# Fitting a nanobody to a helical face of a Tox-PL-2 domain

The target, a Tox-PL-2 domain-containing protein from Cyanophyceae, presents a site of mixed chemistry. Isoleucines, a phenylalanine and a tryptophan lie among lysines, glutamates and small polar residues, mostly on helices. A binder has to cover the nonpolar surface while leaving the charged groups either water or a suitable partner.

Target sequence: MADQKSNEEIYKQVTKIVSGFGIFQCAECAEAVKIWLRQNRINYTHLKLTIIGRGNFILSERWDGSKNSITQNGTHYGVEVCGKVFDNLSATGLSRKDWINDFTCPSGRFNIEEIEKLEFI

The starting binder is a nanobody (VHH) of 123 residues: DVQLVESGGGLVQAGGSLRLSCAASGFNFDDSAMYWGRQAPGKGREWVSGIILPIDFKYYASSVKGRFTISRDNAKNTLYLQMNNLKPEDTALYYCATKEFDDDYLEVIYYYWGQGTQVTVSS

The two are predicted to dock like this:
Amino acid sequence: MADQKSNEEIYKQVTKIVSGFGIFQCAECAEAVKIWLRQNRINYTHLKLTIIGRGNFILSERWDGSKNSITQNGTHYGVEVCGKVFDNLSATGLSRKDWINDFTCPSGRFNIEEIEKLEFI
Amino acid sequence: DVQLVESGGGLVQAGGSLRLSCAASGFNFDDSAMYWGRQAPGKGREWVSGIILPIDFKYYASSVKGRFTISRDNAKNTLYLQMNNLKPEDTALYYCATKEFDDDYLEVIYYYWGQGTQVTVSS
């Protein structure tokens, strides 16, 4: 089999990619991360977080202490790789639980969808 | 010292084209993300386009997508912005930028940007 990168090497490179994106760029950030992961044959899950109920804003504690919306349409994306979810809002990945719990919205409830899951043999 | 020098701006009629250049020195250009930003008079800066490494991922603000193209020439340490179908709304000071990433702390330490080149689009 081809040599596989360690988790720490993977996290370092994904961190460099996500650090290139800013607010409101979660979709572009996720796509860039997935391109690199596919090129290196690394499994991932593309996660979509969507508000349940009325409203179109999501707040993030790690971004600015839950002060300003990090979305314009009530949707946010992350890419889970090697047990950590990465997005445009911070340099380091989080467990899926911690990633979800970083957010709040008017209802306090989110739908979590795995919109793409890629596994290599 | 990081230096970024923009050129290629000017006055152009609506519908016209310009190609901006950014000559870079003082850092590892091949291993650095590069960006174009702009600032219209009396307004804040906005990001226009960027190239993110290592995959050379290119992104564009929605207002310029399909009209502007970012590219880079690593042999010349030069970043480009091809601007087509220009509109009066594109009138701004255009500047290139880069980020310095600290591999030990895994964070962006600095933003660097040039003085910019003026683009003026007449109706």

Every structure and effect on binding described here comes from computation rather than experiment. Residues are numbered sequentially along each chain, not by an antibody scheme.

In the starting model, the binder's CDR2 covers the nonpolar patch formed by target I17, F21, A32, I35 and W36, while CDR3 lies along the helix from target K12 to S19. In CDR1, D31 forms a salt bridge with target K16, and Y35 hydrogen-bonds to the backbone of target G20. All substitutions are in the binder. Each mutant is made from and compared with the reference, meaning the best design so far, which is initially the starting nanobody.

## 1. I55V and K99N

I55 in CDR2 rests against target A32, I35 and W36, and K99 in CDR3 hydrogen-bonds to the backbone of target S19. Replacing them with valine and asparagine is predicted to weaken binding, so the reference stands. The mutant cannot be placed reliably on the target. Both new side chains are shorter and may fall short of their partners, but their effects cannot be separated.

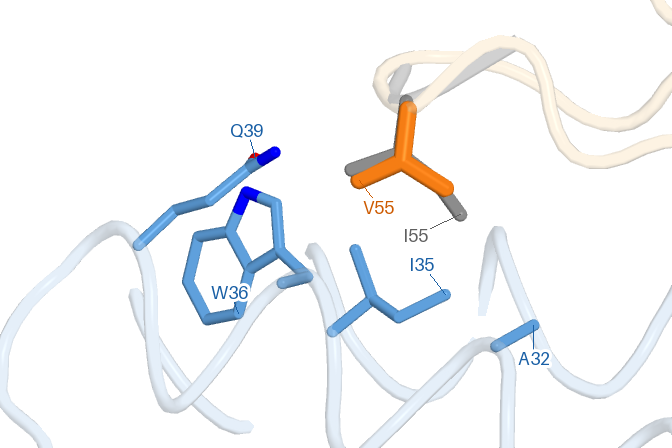
I55V beside target A32, I35 and W36, with the old side chain in gray, the new one in orange and target residues in blue. Only one of the repeated predictions is pictured each time, with dashes for its possible hydrogen bonds; the text counts only contacts that most of the models share.

## 2. K99N and V108I

K99N again replaces the lysine that bonds to the target S19 backbone, while V108I enlarges a CDR3 residue that only grazes S19. This mutant is expected to be a weaker binder and is dropped. Its contacts are uncertain. Suspicion falls on K99N, common to both mutants so far, although it is not tested alone.

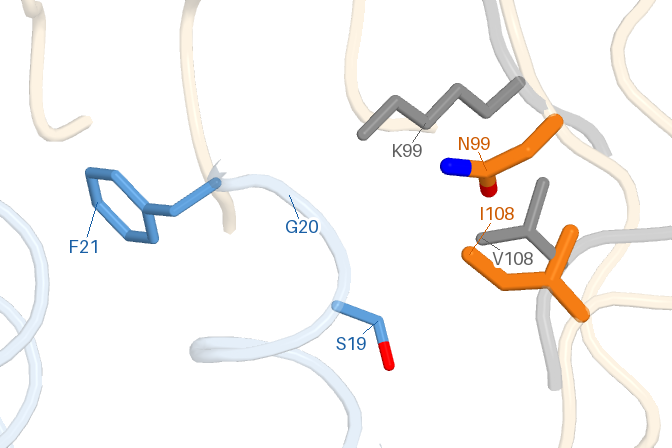
K99N and V108I with target S19, G20 and F21.

## 3. Y59Q

Y59 in CDR2 lies against the target loop residues F21 and Q25. Glutamine here is predicted to be harmful, and tyrosine stays. No dependable binding geometry emerges, but a flexible amide is plausibly a poor replacement for a broad ring next to target F21.

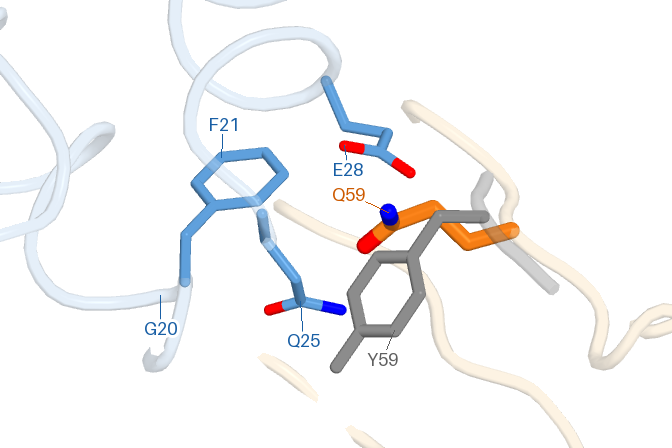
Y59Q with target G20, F21, Q25 and E28.

## 4. F101Q

F101 in CDR3 covers T15, K16 and S19 on the target helix. The change to glutamine is predicted to weaken binding and is not kept. The new contacts are unresolved. Although these target residues are polar, their methyl and methylene groups offer a surface that probably suits a phenyl ring better than an amide.

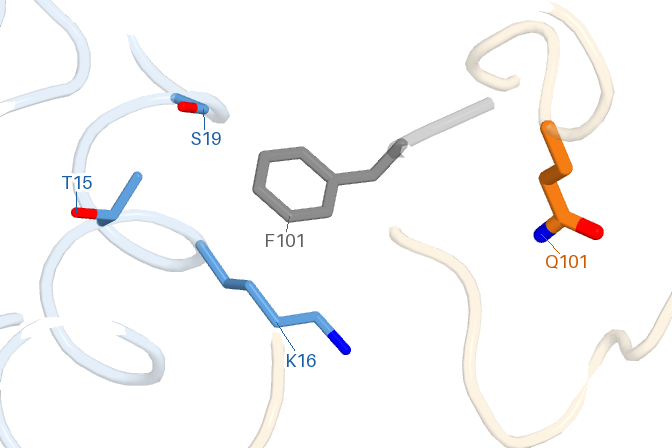
F101Q, laid onto the reference pose, with target T15, K16 and S19.

## 5. Y59N and D103N

Asparagine replaces both Y59, which contacts target F21 and Q25, and D103, a CDR3 residue that touches target K12 and forms a salt bridge with K16. The result is expected to be a weaker binder, leaving the reference unchanged. Its position on the target is unclear. Loss of the ring would agree with Y59Q, though loss of the negative charge may also contribute.

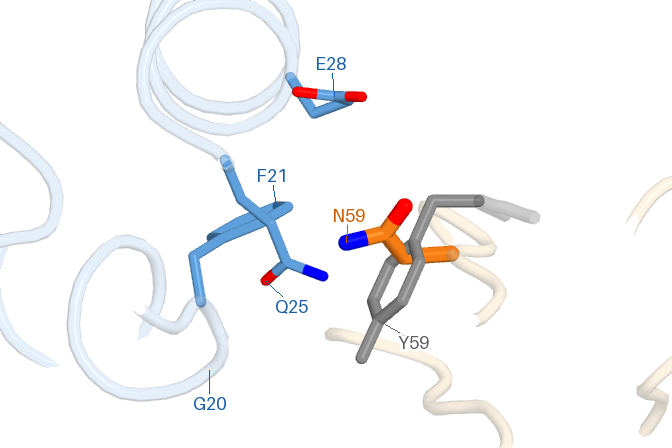
Y59N with target G20, F21, Q25 and E28.

## 6. F57Y

F57 in CDR2 nestles among target F21, E28, E31, A32 and I35, and tyrosine adds just a hydroxyl. The substitution is predicted to be harmful and is set aside. Without a trustworthy model of the complex the cause is a guess: the hydroxyl may crowd a snug site, or lose water without gaining a hydrogen bond.

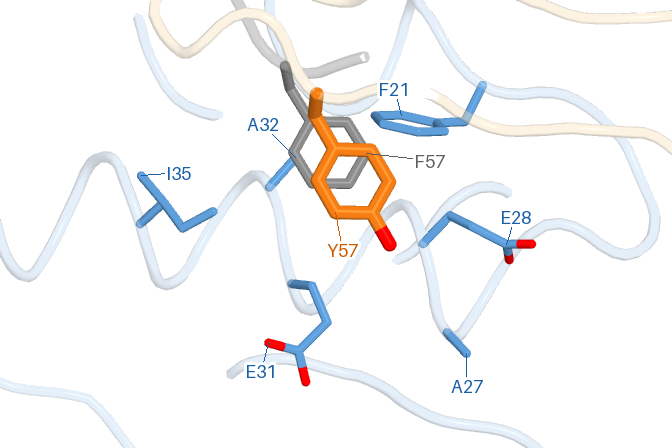
F57Y among target F21, E28, E31, A32 and I35.

## 7. F57R and F101K

Positive side chains replace two rings: F57, which sits between target F21 and the helix carrying E28 to I35, and F101, which lies over target T15, K16 and S19. Together they are predicted to weaken binding, and neither is retained. The modelling gives no clear arrangement. Arginine might reach the target glutamates but gives up nonpolar packing, and lysine could be repelled by target K16. Either could account for the result.

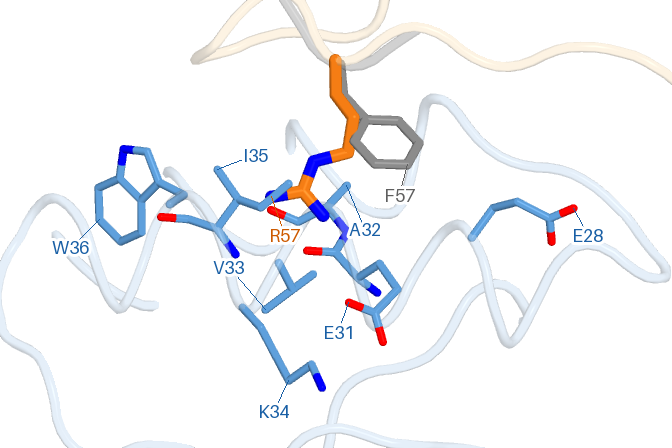
F57R, laid onto the reference pose, with target E28, E31, A32 and I35.

## 8. I52W

I52 in CDR2 touches target I17, G20 and F21. With tryptophan in its place, the nanobody is expected to be a weaker binder, so isoleucine remains. Where the indole would settle is uncertain. Target G20 has no side chain and lets the binder approach closely, which may leave too little room for so large a ring.

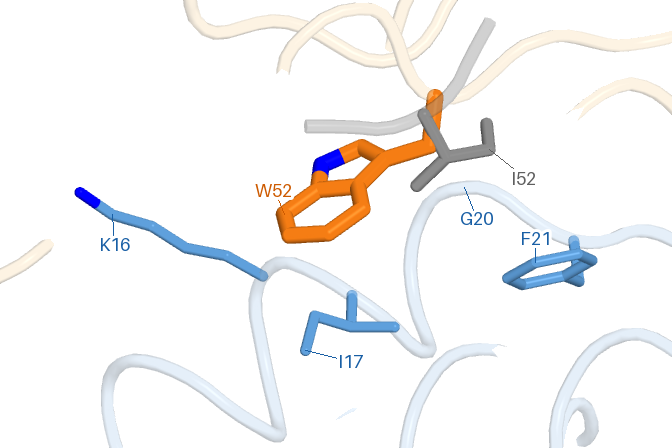
I52W with target K16, I17, G20 and F21.

## 9. F101E

Glutamate takes the place of the ring that covers target T15, K16 and S19. It is predicted to be harmful and is discarded. No convincing complex forms in the model, so there is no evidence of a salt bridge to target K16. Taken with F101Q, this suggests that nonpolar coverage matters more here than complementary charge.

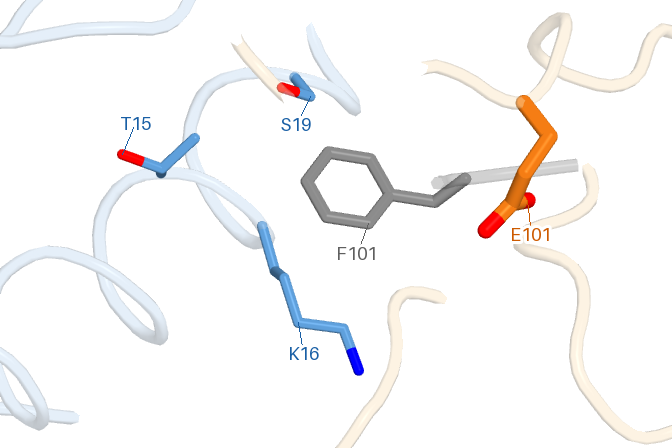
F101E with target T15, K16 and S19.

## 10. D103Y

D103 leans on target K12 and pairs with target K16. Substituting tyrosine is predicted to weaken binding, and aspartate is kept. The mutant's contacts cannot be read with confidence. The lost salt bridge is one plausible cause, and a bulky ring disturbing the CDR3 loop is another.

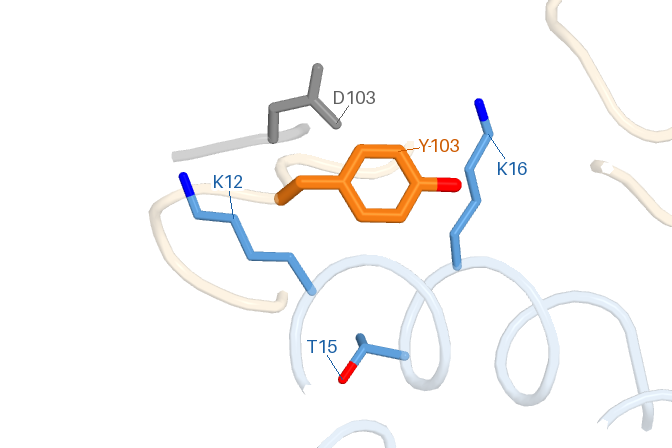
D103Y with target K12, T15 and K16.

## 11. Y105I

Y105 in CDR3 makes no lasting contact with the target. Substituting isoleucine is predicted to strengthen binding, and this mutant becomes the reference. I105 has no consistent target partner either, so its contacts do not explain the gain. An indirect effect on loop shape is possible.

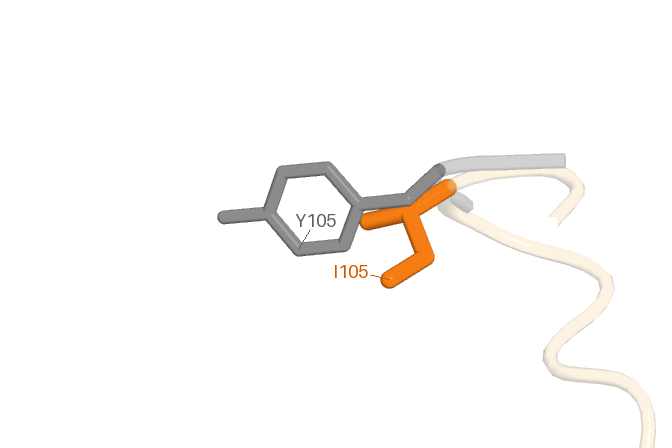
Y105I, with no target residue close enough to be drawn.

## 12. P54Y and L106Q

In the new reference, P54 in CDR2 touches target Q13, I17 and W36, and L106 in CDR3 touches target K12. With tyrosine and glutamine at these positions, the mutant is expected to be a much stronger binder. It becomes the reference, carrying Y105I along.

Y54 lies against target K16 and I17, while Q106 keeps the contact with target K12 and adds T15. The interface also shifts elsewhere. Binder W47, in the framework, now meets target Q25, and binder V108 settles against target S19. Meanwhile, binder I52 loses target G20, and binder Y59 loses target Q25.

The tyrosine ring may cover target I17 and the aliphatic stem of K16, and glutamine may suit the polar surroundings of K12 and T15 better than leucine does. Since the substitutions arrive together, neither can be given the credit alone.

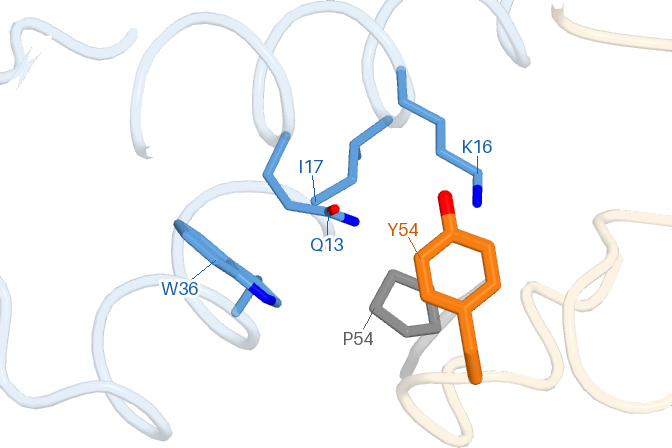
P54Y with target Q13, K16, I17 and W36.

## 13. I55W and F101Y

Both substitutions enlarge a side chain: I55 contacts target A32, I35 and W36, and F101 contacts target T15, K16 and S19. The pair is predicted to weaken binding greatly and is not carried forward. The mutant has no well-defined placement. Tryptophan may overfill the space against one helix, or the added hydroxyl may sit poorly against the other.

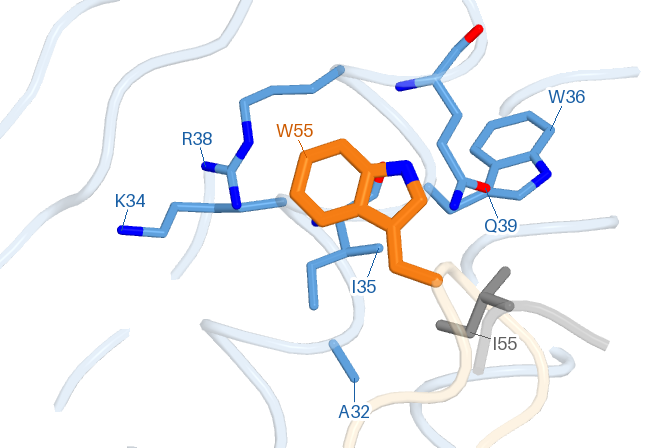
I55W, laid onto the reference pose, with target A32, I35, W36 and Q39.

## 14. I55V and D103T

Valine trims I55 where it meets target A32, I35 and W36. Threonine replaces D103, which in this reference only brushes target K16. The combination is predicted to be very harmful, and the reference holds. The new contacts are undetermined. Reduced nonpolar packing would fit mutant 1, which also contains I55V, but every mutant that changes D103 fares worse too, so a role for aspartate in shaping the loop cannot be excluded.

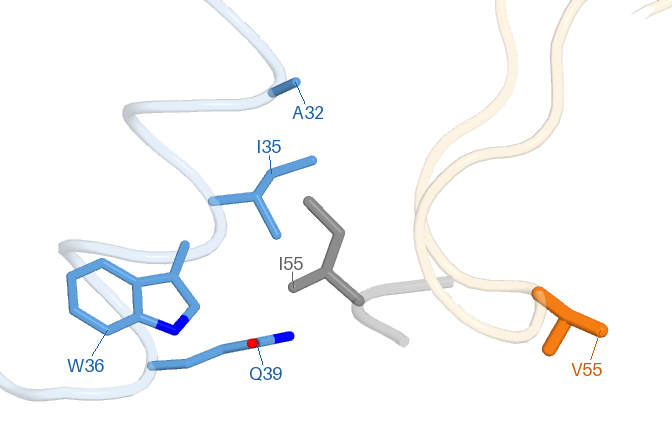
I55V, laid onto the reference pose, with target A32, I35, W36 and Q39.

## 15. F57L and Y59I

Leucine replaces F57, still surrounded by target F21, E28, E31, A32 and I35, and isoleucine replaces Y59, now against target F21 and E28. This mutant is expected to be a far weaker binder and is not adopted. Its orientation on the target is unreliable. Both new residues are hydrophobic, which suggests that ring size or flatness matters at one or both positions.

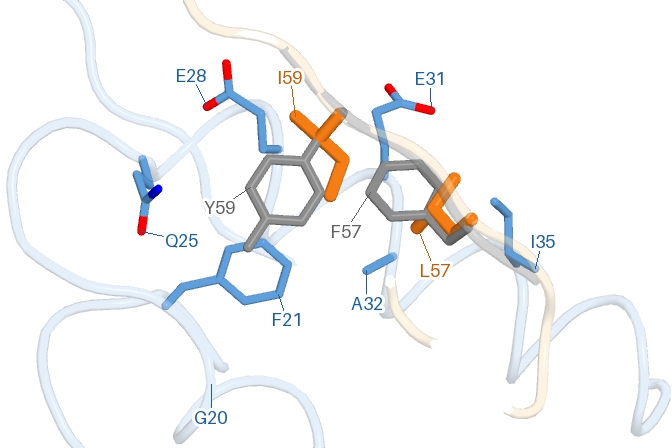
F57L and Y59I, laid onto the reference pose, with target F21, Q25, E28, E31, A32 and I35.

## The resulting design and what the target wants

The best design is mutant 12, which differs from the start by P54Y, Y105I and L106Q. It is predicted to bind far more strongly than the starting nanobody, with moderate confidence in the modelled interface.

Final sequence: DVQLVESGGGLVQAGGSLRLSCAASGFNFDDSAMYWGRQAPGKGREWVSGIILYIDFKYYASSVKGRFTISRDNAKNTLYLQMNNLKPEDTALYYCATKEFDDDIQEVIYYYWGQGTQVTVSS

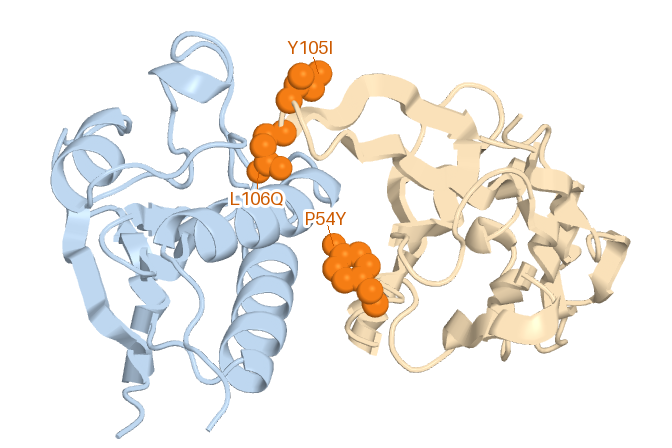
The final complex, with the target in pale blue, the binder in pale orange and the side chains that differ from the start as orange spheres.

The predictions favor a CDR2 that closely fits the target's nonpolar patch. That means aromatic F57 and Y59 around target F21 and E28, and medium-sized aliphatic residues beside them: I52 against target F21, and I55 against target A32, I35 and W36.

Along the other helix, they favor the phenyl ring of F101 over target T15, K16 and S19. Binder D31 supplies a negative charge for target K16, though it is never varied, and the long side chain of K99 reaches the target S19 backbone. Y54 over target K16 and I17 and polar Q106 beside target K12 and T15 are favored as a pair, and I105 is favored without a steady contact. D103 is best retained even though its direct contact fades.

The predictions argue against polar or charged replacements for the rings at binder positions 59 and 101, a hydroxyl on F57 and tryptophan at position 52. On the less specific evidence of double mutants, they also discourage resizing I55, shortening K99 and exchanging both F57 and Y59 for aliphatic residues.